The starting design was a 125-residue nanobody that set all three of its CDR loops against the target, a snaclec 5-like protein from Euacanthomorphacea.

Target: MNDSAPPLILIRENKTWAEALDYCRENYNDLVSVYDRHIQGWAAEKAKLADSPYVWLGIRYTCTMGFWFWVGGQQPCYENWAQGKGTGDCEMSGAMERAGDSQWFSLSDAQRLNFICSNNTNVD

Starting design: QVQLQESGGGTVQPGGSLKLSCSAAPESTYRIDDYGWFRQAPGQEREFVAGIFLLFDYTYYADSVKGRFTISRDNAMNAVYLQMNSVKAEDTAVYYCAAVDYGRDLRKEESVDYWGQGTQVTVSS

In silico complex, binder last:
């Protein structure tokens, strides 16, 4: 069944960012890429149901190259970092806060958090 | 686990060219951020040479090889290459293929997750 909302799935298991990515790629499509405000709205609704204070997103910092990127390859035109919270460093990944305005925070990728998978077959 | 195998080493004259290859085993490579090359001359520490960030094919190099070496890859063959041009005596070393998992810094030896076994490059007249 096709509808206009993307098939976002909240996984209410605490995993490191790398474990969450593996889970999404093995069981669905990928960790969620929040590349526009529509997906932000849908992801925020899922995040509010999480057991952890943040949920992992498919955004990660490459300290080798010095920038944030969506693991799905989408261009990072849209951003929703909480003020001062998008500072990148090695082994940092982006998470969406469960509470508040559902803004993004740069967190150690070793933290164990709930996460949101995309089960989209790469809608073109 | 990713397994890396280098080939293409040998002897080359100063100013000459040599192409190194690194094949990755048929493991999934979806965890790998970067492939690259290190080298180690006798009695020295292993040093970074070149890397490629796979998602966007961004390449980066140690200052000592910029303009002379080019890293590239063939996704279909699951292979990484190092084209060495205008080689110098100081390029003599064992060259190692390297790969890093998520969030690691390929430029730092201690952060490398997977190593090849090495291939010798000797620059001699």
């Amino acid at each position: 069944m096709n509808d206009s909302a993307p098939p976002l799935i909240l996984i209410r298991e605490n995993k490191t960012w790398a474990e969450a990515l593996d889970y999404c790629r093995e069981n669905y499509n990928d960790l969620v890429s929040v590349y526009d405000r529509h997906i932000q709205g849908w992801a925020a609704e899922k995040a509010k149901l999480a057991d952890s204070p943040y949920v992992w997103l498919g955004i990660r910092y490459t300290c080798t190259m010095g920038f944030w990127f969506w693991v799905g390859g989408q261009q990072p035109c849209y951003e929703n970092w909480a003020q001062g919270k998008g500072t990148g460093d090695c082994e940092m990944s982006g998470a969406m806060e469960r509470a508040g305005d559902s803004q993004w925070f740069s967190l150690s990728d070793a933290q164990r958090l709930n996460f949101i998978c995309s089960n989209n077959t790469n809608v073109d | 686990q990713v397994q890396l195998q280098e080939s293409g080493g040998g002897t080359v004259q100063p100013g000459g060219s040599l192409k190194l290859s690194c094949s990755a085993a048929p493991e999934s490579t979806y965890r790998i951020d970067d492939y690259g090359w290190f080298r180690q001359a006798p009695g020295q520490e292993r040093e970074f040479v070149a890397g490629i960030f796979l998602l966007f094919d961004y390449t980066y190099y140690a200052d000592s090889v910029k303009g002379r070496f080019t890293i590239s890859r063939d996704n279909a063959m699951n292979a990484v290459y190092l084209q060495m041009n205008s080689v110098k005596a100081e390029d003599t070393a064992v060259y190692y293929c390297a790969a890093v998992d998520y969030g690691r810094d390929l430029r730092k030896e201690e952060s490398v997750d997977y190593w090849g076994q090495g291939t010798q490059v000797t620059v001699s007249s």

All structures and changes in binding described here were computed, not measured in a laboratory. Residues are numbered sequentially along each chain, not by an antibody scheme.

CDR1 met a target helix at D22 and R25 and also reached target R60. CDR2 laid F53, L55, F56, Y58 and Y60 over a largely hydrophobic surface around target M65, F67 and F69. CDR3 placed Y102 near target W17 and ran along target C63 and T64. Each candidate was built on the template, the best design so far.

The first candidate replaced R with T at position 31 in CDR1, and showed a predicted loss of affinity compared with the template. The arginine had formed a salt bridge with target D22, which a short, neutral threonine cannot supply. That may explain the loss, although the candidate could not be placed reliably on the target.

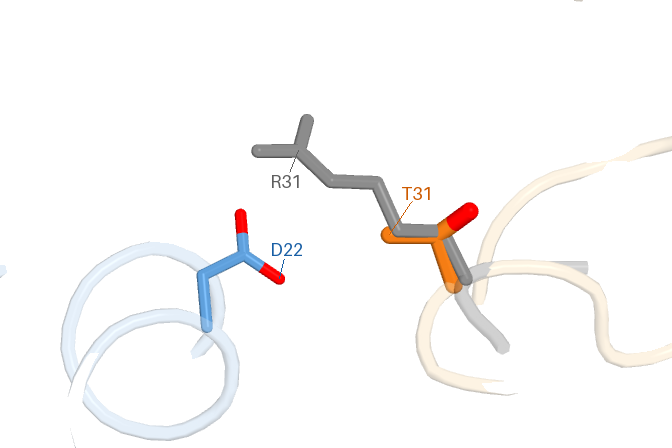
R to T at position 31 beside target D22, with the old side chain gray, the new one orange and target residues blue. Only one of the repeated predictions is pictured each time, with dashes for its possible hydrogen bonds; the discussion ignores those that don't recur across predictions.

When D to N at position 34 and D to E at position 105 were introduced, the modelled complex was weaker. In CDR1, D34 had only grazed target T64, while D105 in CDR3 had rested against target C63. Both replacements were chemically modest, and without a dependable structure neither could be singled out.

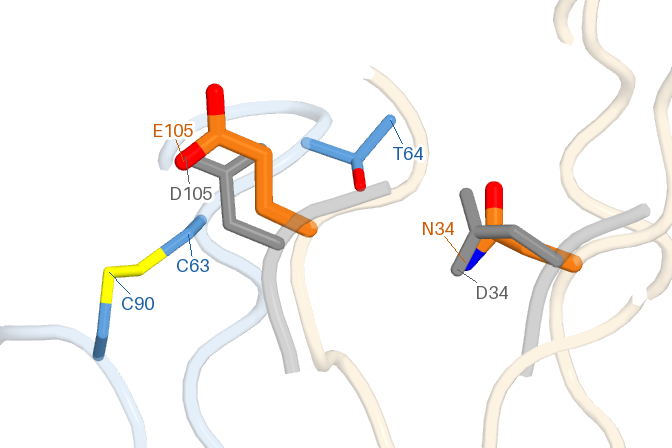
D to N at position 34 and D to E at position 105, with target C63, T64 and C90.

Replacing Y with F at position 102 in CDR3 amounted to a predicted upgrade to binding. The ring kept its contacts with target W17, A18 and R60 and lost the one with L21. Phenylalanine lacks only the hydroxyl, so this partly hydrophobic site plausibly preferred a ring with no polar group to strip of water. This candidate became the template.

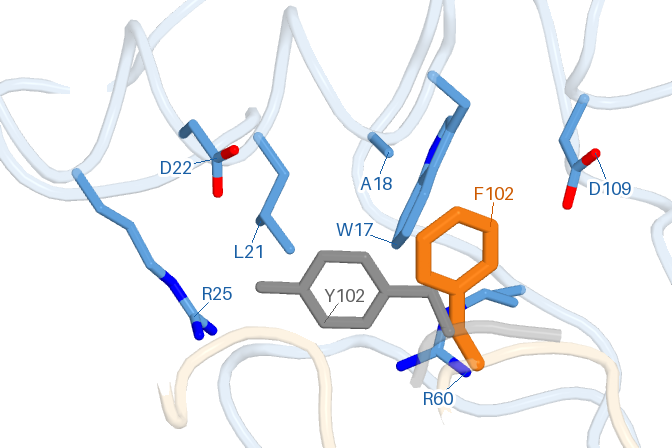
Y to F at position 102, with target residues including W17, A18, L21 and R60.

With F to Y at position 53 and Y to N at position 60, both in CDR2, predicted affinity fell sharply. F53 had nestled among target T62, M65, F67 and F69, and Y60 had covered target T64 and M65. The new arrangement was uncertain, but adding a hydroxyl or removing a ring could each have spoiled this packing.

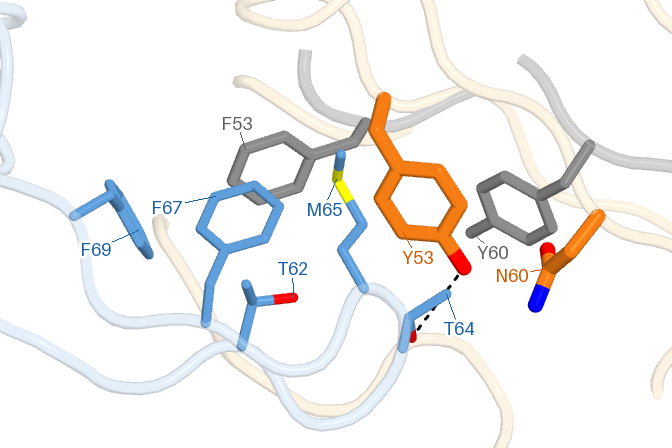
F to Y at position 53 and Y to N at position 60, with target T62, T64, M65, F67 and F69.

For D to E at position 33 in CDR1 and L to V at position 55 in CDR2, the computed result was greatly improved binding. D33 had made a salt bridge with target R60, whereas the longer glutamate lay against target T62 and hydrogen-bonded to it. Leucine had touched target F69, V71 and G73, and the smaller valine kept only F69.

Elsewhere, binder Y30 and R31 gained contacts with the target helix, while F102 lost target A18. The loops may have settled more favorably as a whole, but neither replacement was tested alone. Both were carried into the template.

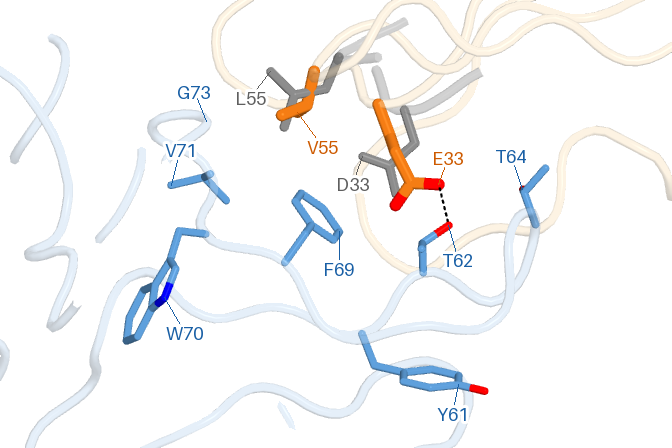
D to E at position 33 and L to V at position 55, with target residues including T62, F69, V71 and G73.

Against this template, the candidate carrying Y to A at position 30 and D to L at position 105 showed a large predicted loss of affinity. Y30 in CDR1 had stretched along target D22, R25 and E26, while D105 only brushed target C63 and T64. No trustworthy structure emerged. Alanine would cover far less of the helix, though leucine may also have contributed.

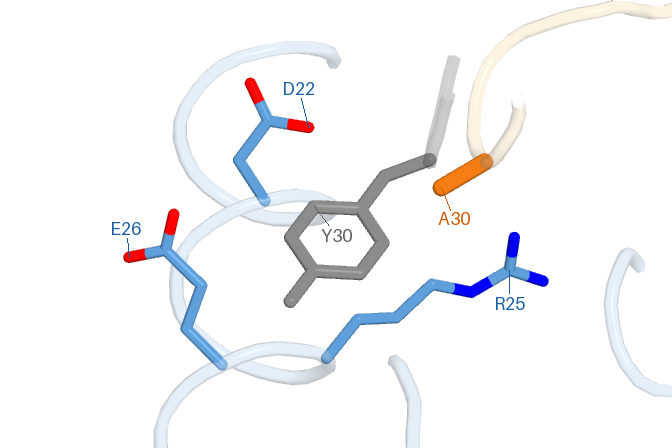
Y to A at position 30, with target D22, R25 and E26.

When F to E at position 56 and Y to F at position 58 were introduced in CDR2, the predicted complex was much weaker. F56 had contacted target F67, F69 and G73, and Y58 had contacted target M65 and F67. A charge facing those aromatic rings seemed the likelier problem, but the new contacts could not be established.

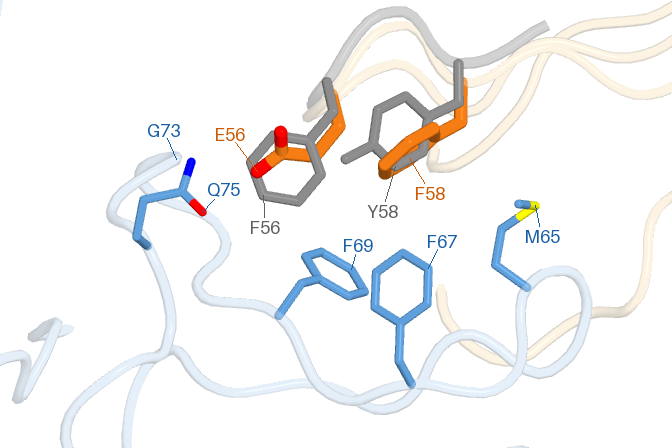
F to E at position 56 and Y to F at position 58, with target residues including M65, F67 and F69.

Pairing F to Y at position 53 with F to I at position 102 was a predicted downgrade. Y53 hydrogen-bonded to target R60 but left target F67 and F69. F102 had by now reached target W17, L21, R60, F69 and V71, of which isoleucine retained only W17 and R60. Binder Y30 also lost its hold on target R25 and E26. New polar contacts, including a salt bridge from E33 to target R60, apparently did not repay the lost packing.

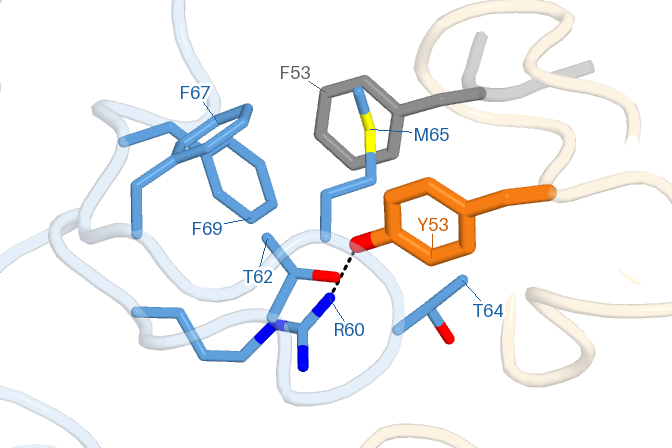
F to Y at position 53, with target residues including R60, F67 and F69.

For the candidate with F to Y at position 53 and F to N at position 56, predicted affinity dropped steeply. Both phenylalanines had pressed against target F67 and F69. Although the binder's placement was unresolved, the result again suggested that this surface suited nonpolar partners.

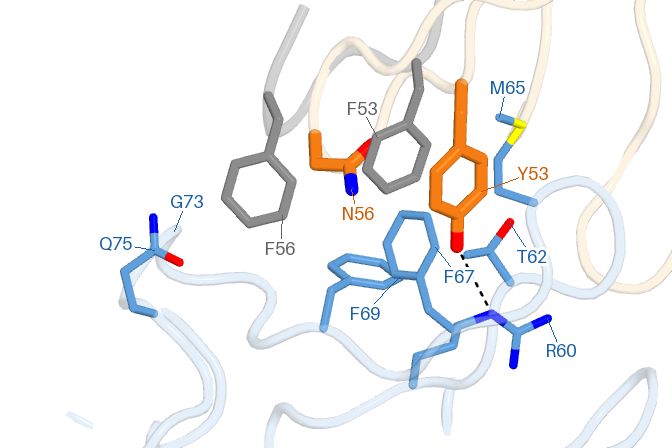
F to Y at position 53 and F to N at position 56, with target residues including M65, F67 and F69.

For D to N at position 105 alone, the prediction was far poorer binding. The aspartate had merely skimmed target C63 and T64. Asparagine sat against target C63, and binder F102 gained a backbone hydrogen bond to target R60. These contacts did not explain the loss. Nor could charge be assumed to be all that mattered, since glutamate here had been part of an unfavorable pair.

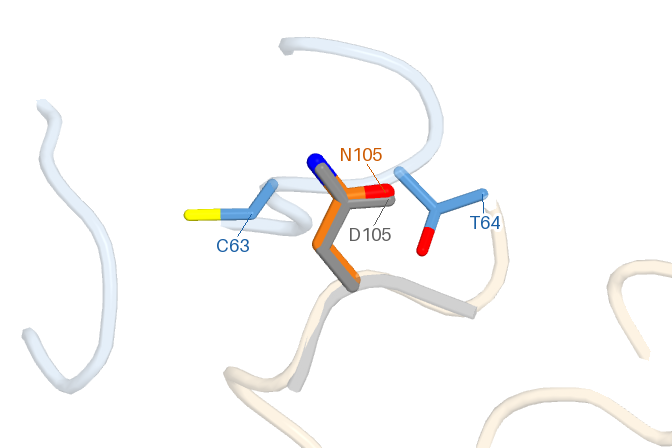
D to N at position 105, with target C63 and T64.

Compared with the template, the candidate carrying R to S at position 104 and R to F at position 107, both in CDR3, showed a predicted gain in affinity. Serine gave up a salt bridge with target E91 but kept the backbone hydrogen bond to target T64. At position 107, a hydrogen bond to the backbone of target T64 gave way to ring packing against that residue. The packing or the reduced positive charge may have helped, and both replacements entered the template without being separated.

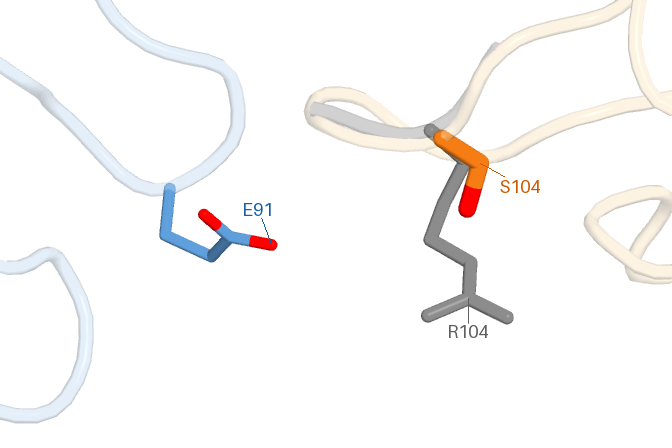
R to S at position 104, with target E91.

When Y to E at position 30 and L to E at position 106 were introduced, the modelled complex was far weaker. Y30 had lain along the helix, hydrogen-bonding to target E26, and L106 in CDR3 had made a backbone hydrogen bond to target T64. No reliable arrangement was found, but repulsion between E30 and the acidic target residues D22 and E26 was one possible cause.

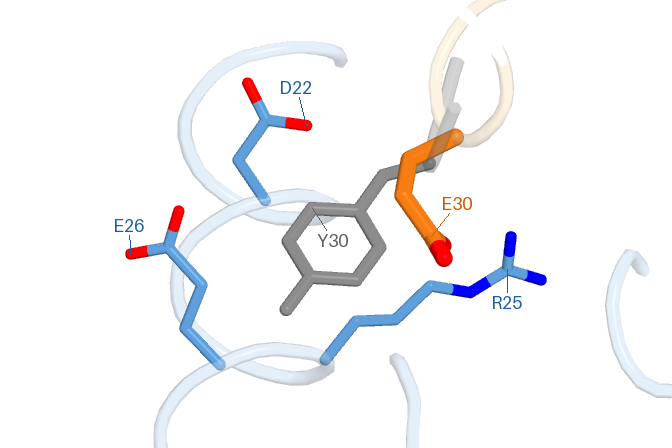
Y to E at position 30, with target D22, R25 and E26.

Replacing Y with H at position 30 was roughly neutral for predicted binding, so the template stayed. Histidine lost the contact with target D22 and the hydrogen bond to target E26, yet still leaned on R25 and E26 and kept the backbone hydrogen bond to R25. A smaller ring seemed sufficient here.

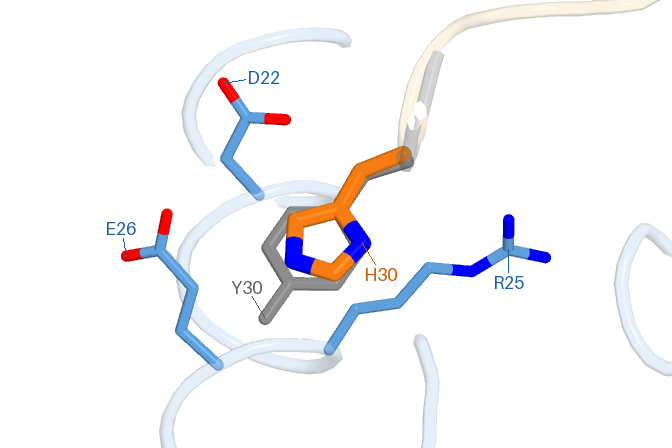
Y to H at position 30, with target D22, R25 and E26.

With F to L at position 53, predicted affinity went down substantially. Where phenylalanine had spanned target T62, M65, F67 and F69, leucine reached only F67. Binder E33 gained a contact with target F69, and D34 lost target T64. Hydrophobicity alone apparently could not substitute for a broad, flat ring.

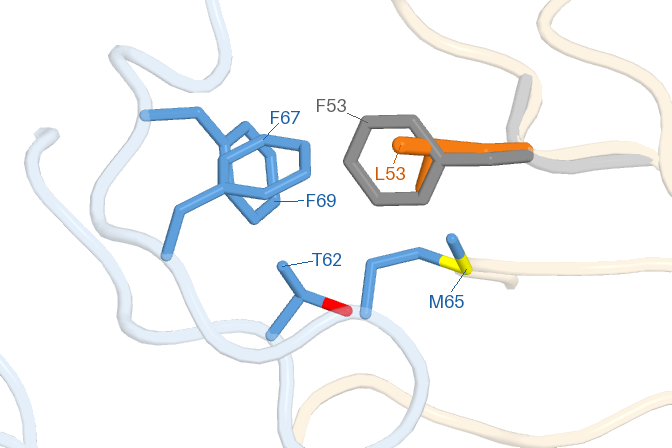
F to L at position 53, with target T62, M65, F67 and F69.

For S to R at position 28 in CDR1, computed binding was essentially unaffected, and the template was retained. Serine had made no lasting contact, and arginine only grazed target R25, while binder Y30 lost its hydrogen bond to target E26. The position appeared peripheral.

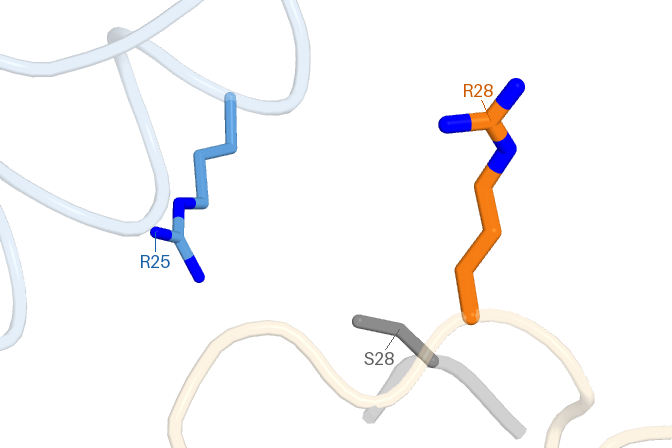
S to R at position 28, with target R25.

The best design combined D to E at position 33, L to V at position 55, Y to F at position 102, R to S at position 104 and R to F at position 107. Its interface was modelled with confidence, and its predicted binding was far better than that of the starting design.

Final design: QVQLQESGGGTVQPGGSLKLSCSAAPESTYRIEDYGWFRQAPGQEREFVAGIFLVFDYTYYADSVKGRFTISRDNAMNAVYLQMNSVKAEDTAVYYCAAVDFGSDLFKEESVDYWGQGTQVTVSS

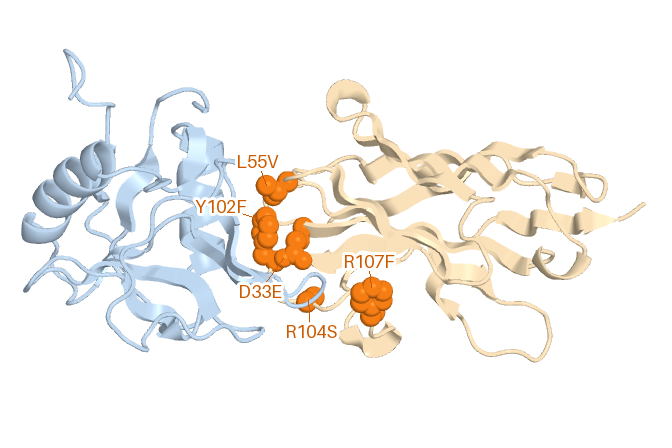
The whole final complex, with the target pale blue, the binder pale orange and side chains that differ from the start as orange spheres.

Overall, the predictions favored aromatic coverage of target M65, F67 and F69, with phenylalanine at binder position 53 and probably 56, flanked by Y58 and Y60. They also favored phenylalanine at binder position 102 near target W17, and a ring at 30 with arginine at 31 against the target helix. In CDR3, they favored keeping D105, and the best design held target T64 through backbone hydrogen bonds and the F107 ring. Binder E33 with V55, and S104 with F107, were supported only as pairs. The predictions argued against making the CDR2 rings smaller or more polar, removing the ring at position 30, or assuming that a lightly contacting residue such as binder D105 was free to change.